Biochemist: The target is a bacterial DUF2780 domain-containing protein: MELIKLLTEKLGVSQDQAQGGAGLLFQLAKDKLGPEDFGQIAQQVPGIDAMVESAPESGMLGSALKGLASGLGGGNAGLGNLAGLAGGFSKLGMDSGMIGKFVPVLLSFVQAKGGEALKGMLSRALS

The starting nanobody, numbered sequentially along its chain, is: QVQLQESGGGLVQPGGSLRLSCAASGSISGFLVMGWYRQDPGKGRELVALINILGGTEYAGSVKGRFTISRDNAKNTVYLEMSSLKPEDTAVYYCNAVDADRDGRFVEFWGQGTQVTVSS

Structure prediction before any mutation:
Amino acid sequence: MELIKLLTEKLGVSQDQAQGGAGLLFQLAKDKLGPEDFGQIAQQVPGIDAMVESAPESGMLGSALKGLASGLGGGNAGLGNLAGLAGGFSKLGMDSGMIGKFVPVLLSFVQAKGGEALKGMLSRALS
Amino acid sequence: QVQLQESGGGLVQPGGSLRLSCAASGSISGFLVMGWYRQDPGKGRELVALINILGGTEYAGSVKGRFTISRDNAKNTVYLEMSSLKPEDTAVYYCNAVDADRDGRFVEFWGQGTQVTVSS
């Protein structure tokens, strides 16, 4: 798959890590966007359903969220989703910093396939 | 051991601009959230701005529209671009970073702070 090859080449991850990491991020986007909007992305990303299906389940990651640190203070945008992503990446053998490396590759791929509008949709769904 | 180092503070006139930087060093590859807090003498630290690893941001109401947070995930660096500075922005500005361990518990790191003084 073109996206998986791009991820392995650019980031030095395994095929399983690329598929799982992309799947986790696309699952987040799907949950945020709903079926119609996510369908527009899916039309441009062959195999996206398989990637989402192969991703670690957020439920297992959700139990790891119980340790929210009280030291963050007020504004705390989306920490639950981020801890879930970090847990999923960890199960795949990737640290949380790899999340930040995956996202630009996904956005660039989607932009190349579906233009700036589709990139913008994905970017907003992930943030 | 993770260390956060702020730079870019200083003295500026009202209406002026500054850019704060905070670079992380150590054995961590990235953070889920990075941000800036500030502390007036004799008061607790207050939130200024946060940015998460996906690009989502939050701002304190008092700085919204004047300050912009950004991050470079490849460099593990967060920036705060401050414009239209006011005397009430005078404070020590602290860099903050948050990651999660394998159990989903947050681990928090703080810089030593950089002084920003807005005075005529």

Structural biologist: Every structure here is modelled, and every verdict on binding is a prediction from that modelled interface, not a measurement.

Biochemist: What does p.Leu50Phe do in the binder's CDR2?

Structural biologist: It is predicted to be tolerated, scoring about level with the starting design, which stays. Leu50 only grazes target Asn76, and phenylalanine finds no lasting partner, so the ring seems to add nothing.

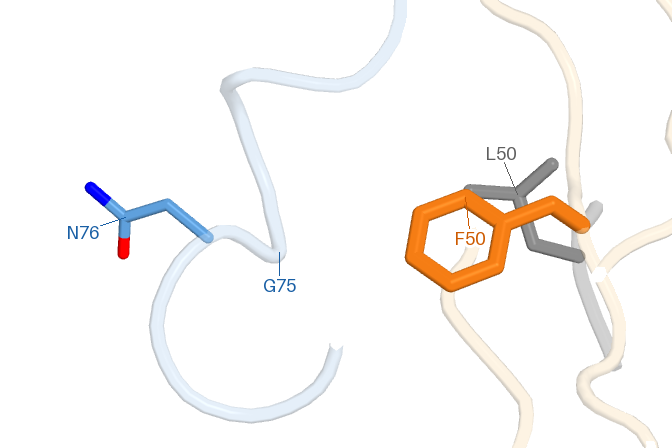
The p.Leu50Phe change, with the old side chain gray, the new one orange, and target Gly75 and Asn76 blue. Each close-up shows one of several predicted models, with close polar atoms joined by dashes; the text counts only contacts that most of the models share.

Biochemist: How about p.Leu32Pro in CDR1 with p.Val98Pro in CDR3?

Structural biologist: Together they are predicted to weaken binding greatly. Leu32 lies against target Leu82, Ala86 and Ser96, and Val98 against target Leu72, but this candidate has no reliable placement. Proline restricts the backbone and lacks an amide hydrogen, so either change might distort its loop.

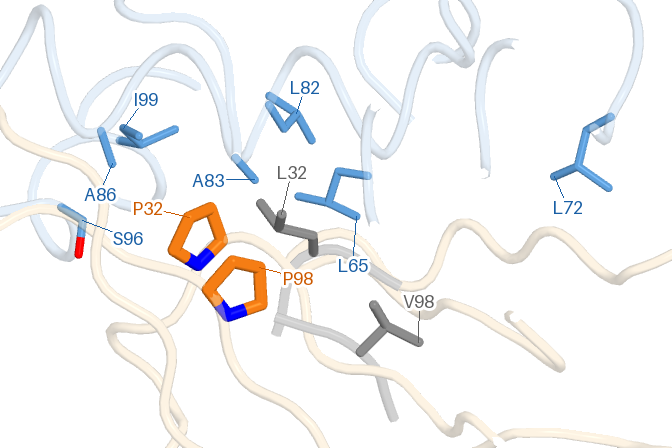
The p.Leu32Pro and p.Val98Pro changes, with target Leu72, Leu82, Ala86 and Ser96.

Biochemist: And p.Glu108Asp in CDR3?

Structural biologist: It scores about the same as the starting design and is not kept. Glu108 brushes target Gly71 and Leu72, while the shorter aspartate holds no stable contact. Those glancing touches probably matter little.

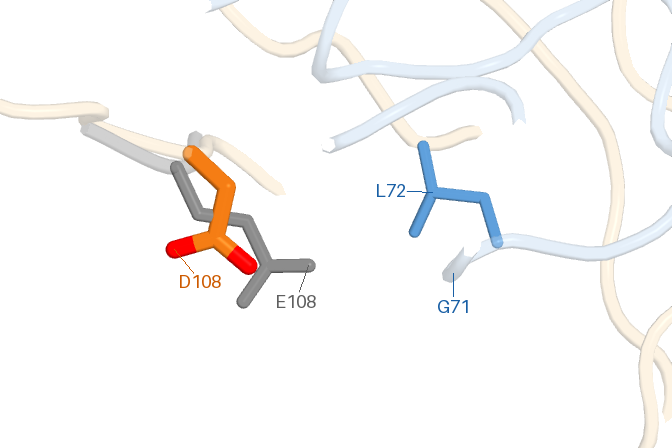
The p.Glu108Asp change, with target Gly71 and Leu72.

Biochemist: What happens with p.Leu54Ala in CDR2 and p.Asn96Gln in CDR3?

Structural biologist: This candidate is predicted to bind far worse than the start. Leu54 nestles against target Leu82, Leu85 and Leu126, whereas binder Asn96 hardly reaches target Leu72. Alanine may give up that hydrophobic packing, but no trustworthy complex emerges and neither change is isolated.

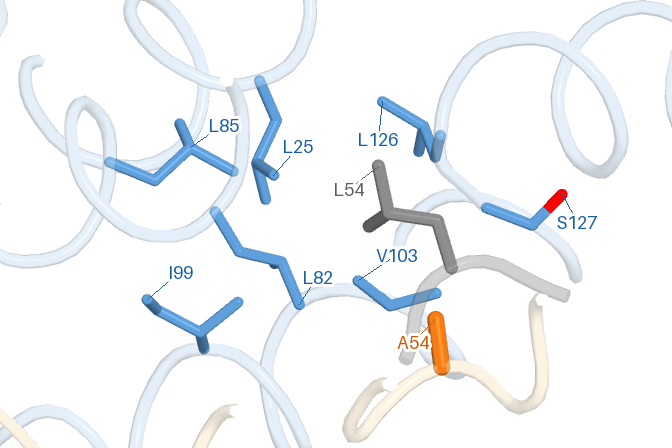
The p.Leu54Ala change, with target Leu82, Leu85 and Leu126.

Biochemist: What about p.Leu54Arg with p.Gly104Glu in CDR3?

Structural biologist: The pair scores far below the start, with no dependable binding geometry. Putting arginine's charge among the target's leucines would plausibly be costly. However, binder Gly104 skims target Ala64 and Leu65, and glutamate there could also interfere.

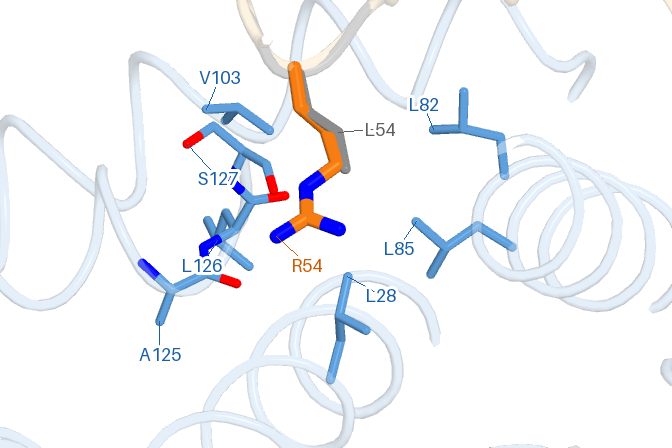
The p.Leu54Arg change laid onto the earlier design's pose, with target Leu82, Leu85 and Leu126.

Biochemist: And p.Leu54Phe alone?

Structural biologist: It is predicted to strengthen binding, making this the best design so far. Phenylalanine keeps leucine's contacts with target Leu82, Leu85 and Leu126, and also reaches target Leu25, Leu28, Ile99, Val103 and Ser127. The larger nonpolar ring apparently fills a hydrophobic pocket that leucine only partly occupies.

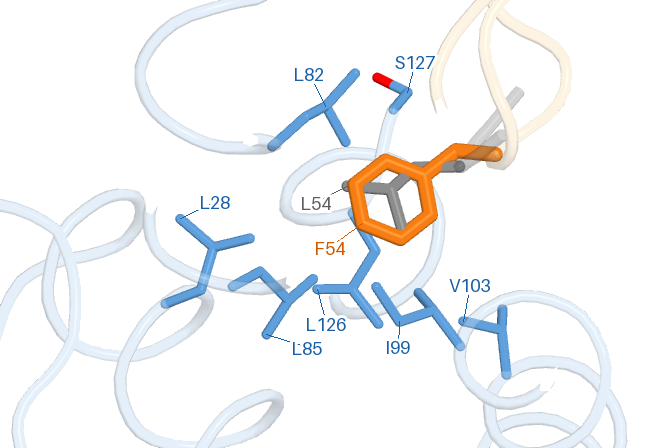
The p.Leu54Phe change, with target Leu28, Leu82, Ile99 and Val103.

Biochemist: From there, what do p.Phe54Leu and the CDR3 change p.Phe106Val do?

Structural biologist: They are predicted to be damaging. Leu54 returns to its smaller set of partners. Phe106 touches target Leu65, Leu68, Leu79 and Ala83, of which valine retains only Leu68. Binder Val33 and Val98 pick up target Leu72 and Leu68 respectively, seemingly too little to replace both rings.

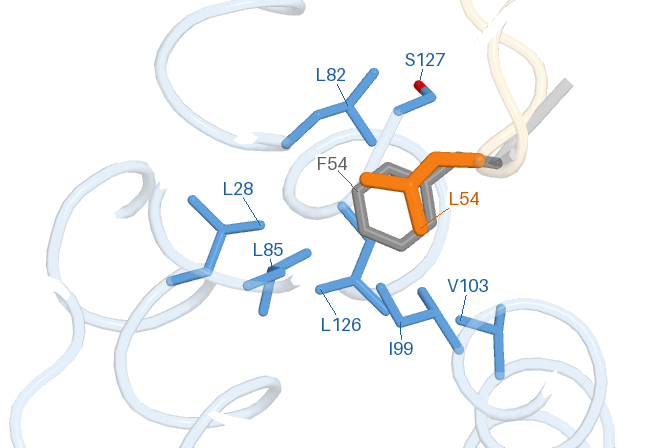
The p.Phe54Leu change, with target Leu82, Leu85 and Leu126.

Biochemist: Suppose p.Phe54Leu comes with p.Leu32Trp instead?

Structural biologist: That candidate scores below the best design so far. Trp32 hydrogen-bonds to the backbone of target Leu82 and trades target Ser96 for Ala83, while Leu54 reaches only target Leu82, Ile99 and Val103. The binder shifts, gaining some contacts and losing others. Removing the Phe54 ring may explain the drop, leaving tryptophan's own effect unclear.

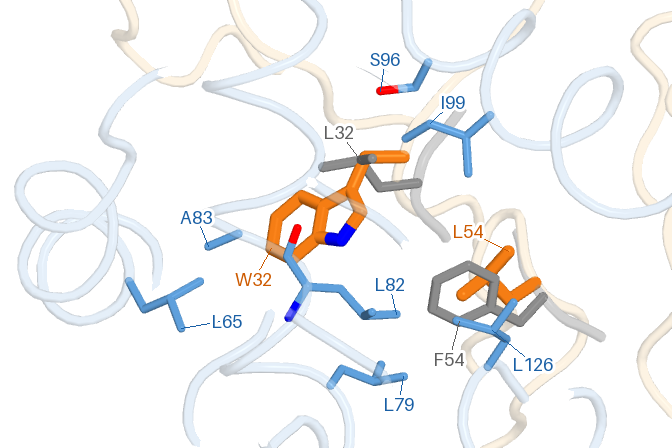
The p.Phe54Leu and p.Leu32Trp changes, with target Leu82, Ala83, Ser96 and Ile99.

Biochemist: And p.Gly30Val in CDR1 with p.Phe54Leu?

Structural biologist: It is predicted to bind much worse, and its placement is uncertain. Gly30 lightly touches target Ser96 and Gly97. Only Val30 distinguishes this candidate from the start, which has a defined interface, so the position may need glycine's small size or backbone freedom.

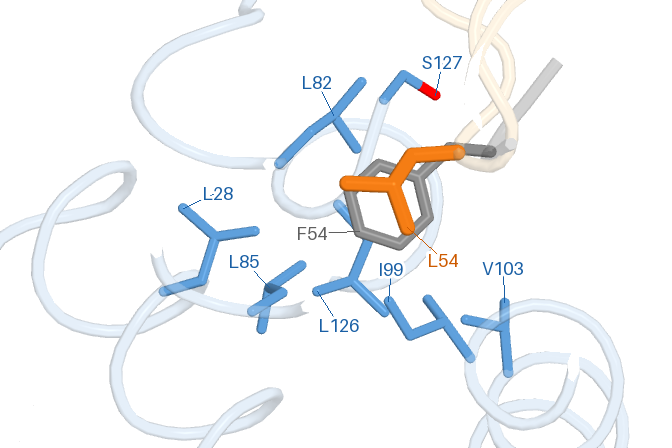
The p.Phe54Leu change, with target Leu28, Ile99 and Val103.

Biochemist: What does p.Leu32Tyr do with Phe54 in place?

Structural biologist: It is predicted to be severely damaging. Tyrosine keeps target Leu82 and Ala86 and exchanges Ser96 for Leu65 and Ala83. As the binder moves, its Val98 meets target Leu68 and its Asp101 gains a backbone hydrogen bond with target Ser90. But binder Ile53 loses target Gly100, and binder Phe106 loses target Leu79 and Ala83. The rearrangement may cost more than the new contacts repay.

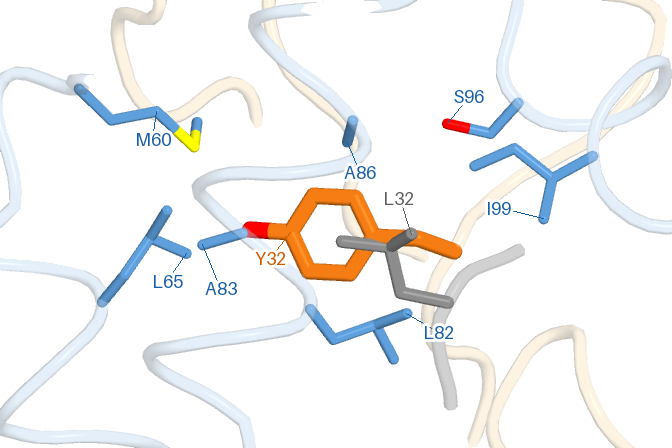
The p.Leu32Tyr change, with target Leu65, Leu82, Ala83 and Ala86.

Biochemist: How does p.Ile53Leu in CDR2 fare?

Structural biologist: This change is predicted to weaken binding. Isoleucine rests on target Ile99 and Gly100, whereas leucine touches target Leu82 and Ile99. The two side chains are the same size, so branching near the backbone may fit this stretch of helix better.

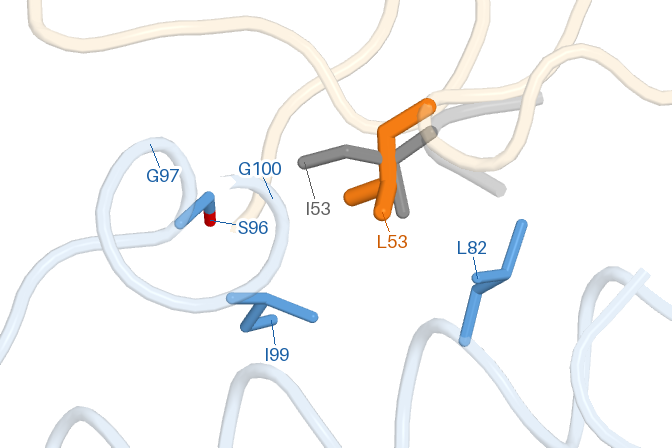
The p.Ile53Leu change, with target Leu82, Ile99 and Gly100.

Biochemist: What about p.Ile53Trp with p.Val98Tyr?

Structural biologist: They score far below the best design so far, and no credible arrangement emerges. Tryptophan may be too bulky for Ile53's place against the target helix. Binder Val98 has no persistent contact beforehand, but tyrosine there could contribute too.

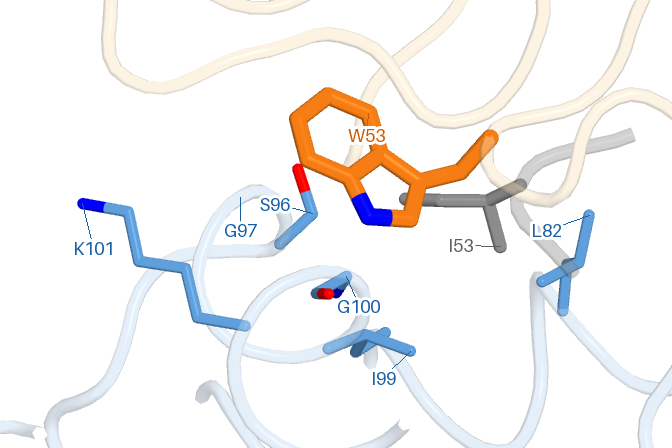
The p.Ile53Trp change, with target Gly97, Ile99 and Gly100.

Biochemist: And p.Leu50Ile with p.Phe54Tyr?

Structural biologist: This pair is predicted to weaken binding sharply, and the complex cannot be modelled reliably. Tyrosine would bring a hydroxyl into Phe54's largely nonpolar pocket, a possible penalty. Yet binder Leu50 now leans on target Leu72, so its replacement may share the blame.

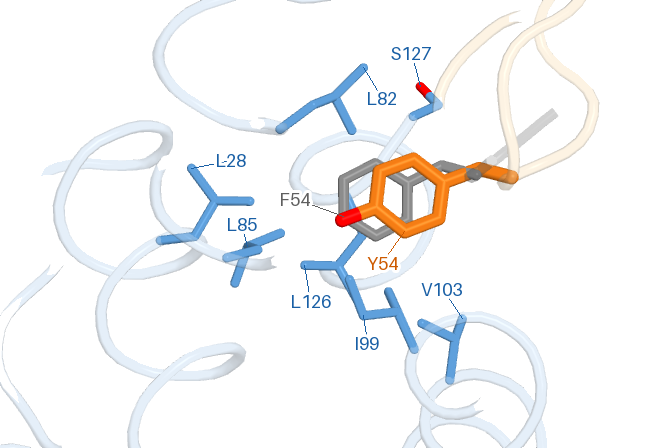
The p.Phe54Tyr change, with target Leu28, Leu85, Val103 and Leu126.

Biochemist: What comes of p.Leu32Ile with p.Phe106Met?

Structural biologist: The candidate is predicted to bind better, and both changes carry forward. Ile32 keeps target Leu82 and exchanges Ala86 and Ser96 for Ala83, while Met106 retains only target Leu79. The binder shifts, bringing its Glu58 against target Leu72 and its Arg102 against target Lys91, although its Ile53 loses target Gly100. The new seating may suit these nonaromatic side chains, but neither earns the credit alone.

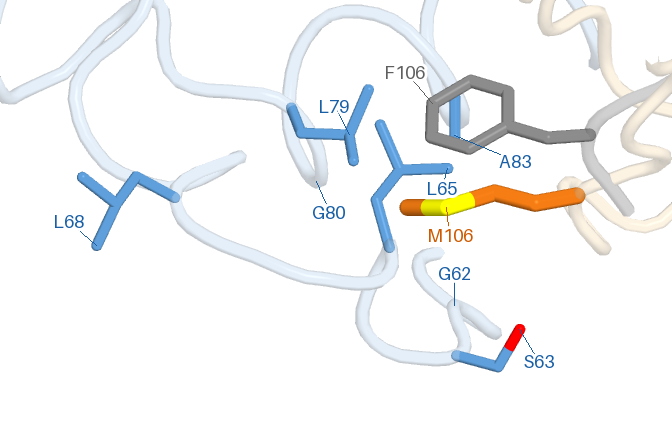
The p.Phe106Met change, with target Leu65, Leu68, Leu79 and Ala83.

Biochemist: What about p.Arg105Leu and p.Glu108Arg in CDR3?

Structural biologist: Together they are predicted to be advantageous, and both are kept. Position 105 has no stable target contact before or after, and position 108 goes from none to grazing target Leu79, which hardly explains the gain. Elsewhere, binder Val33 meets target Gly73, binder Asn52 hydrogen-bonds to the backbone of target Gly74, and binder Thr57 forms a backbone-to-backbone hydrogen bond with target Gly75. The benefit may therefore be indirect.

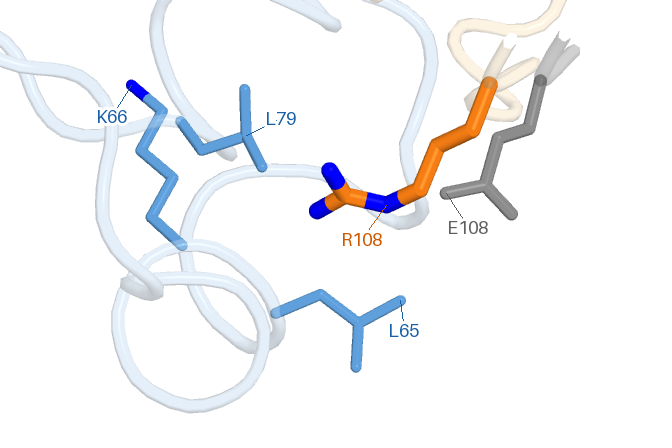
The p.Glu108Arg change, with target Leu65, Lys66 and Leu79.

Biochemist: Which design is best overall?

Structural biologist: That one, combining p.Leu32Ile, p.Leu54Phe, p.Arg105Leu, p.Phe106Met and p.Glu108Arg. It is predicted to bind far better than the start, with a confidently modelled interface. Its sequence is: QVQLQESGGGLVQPGGSLRLSCAASGSISGFIVMGWYRQDPGKGRELVALINIFGGTEYAGSVKGRFTISRDNAKNTVYLEMSSLKPEDTAVYYCNAVDADRDGLMVRFWGQGTQVTVSS

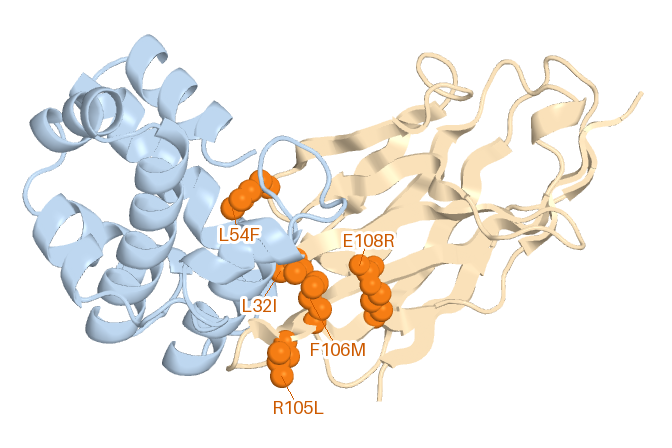
The final complex, with the target pale blue, the binder pale orange, and side chains that differ from the start as orange spheres.

Biochemist: So what does this target want from a binder?

Structural biologist: The predictions most clearly favor phenylalanine at binder position 54, in the hydrophobic pocket around target Leu28, Leu82, Leu85 and Val103. They prefer isoleucine at 53 against target Ile99 and, as a pair, the nonpolar Ile32 and Met106 against target Leu79, Leu82 and Ala83. Binder Leu105 and Arg108 are also favored together.

Around that core, modelled hydrogen bonds join binder Ser29 and Asp99 to target Asp95 and Ser96, and binder Asn52 and Thr57 to the target's glycine-rich loop.

The predictions argue against tyrosine at binder position 32, leucine at 53 and probably valine at 30. Prolines at 32 and 98, tryptophan at 53, and small, charged or hydroxyl-bearing residues at 54 also look unfavorable, though that evidence comes only from paired changes.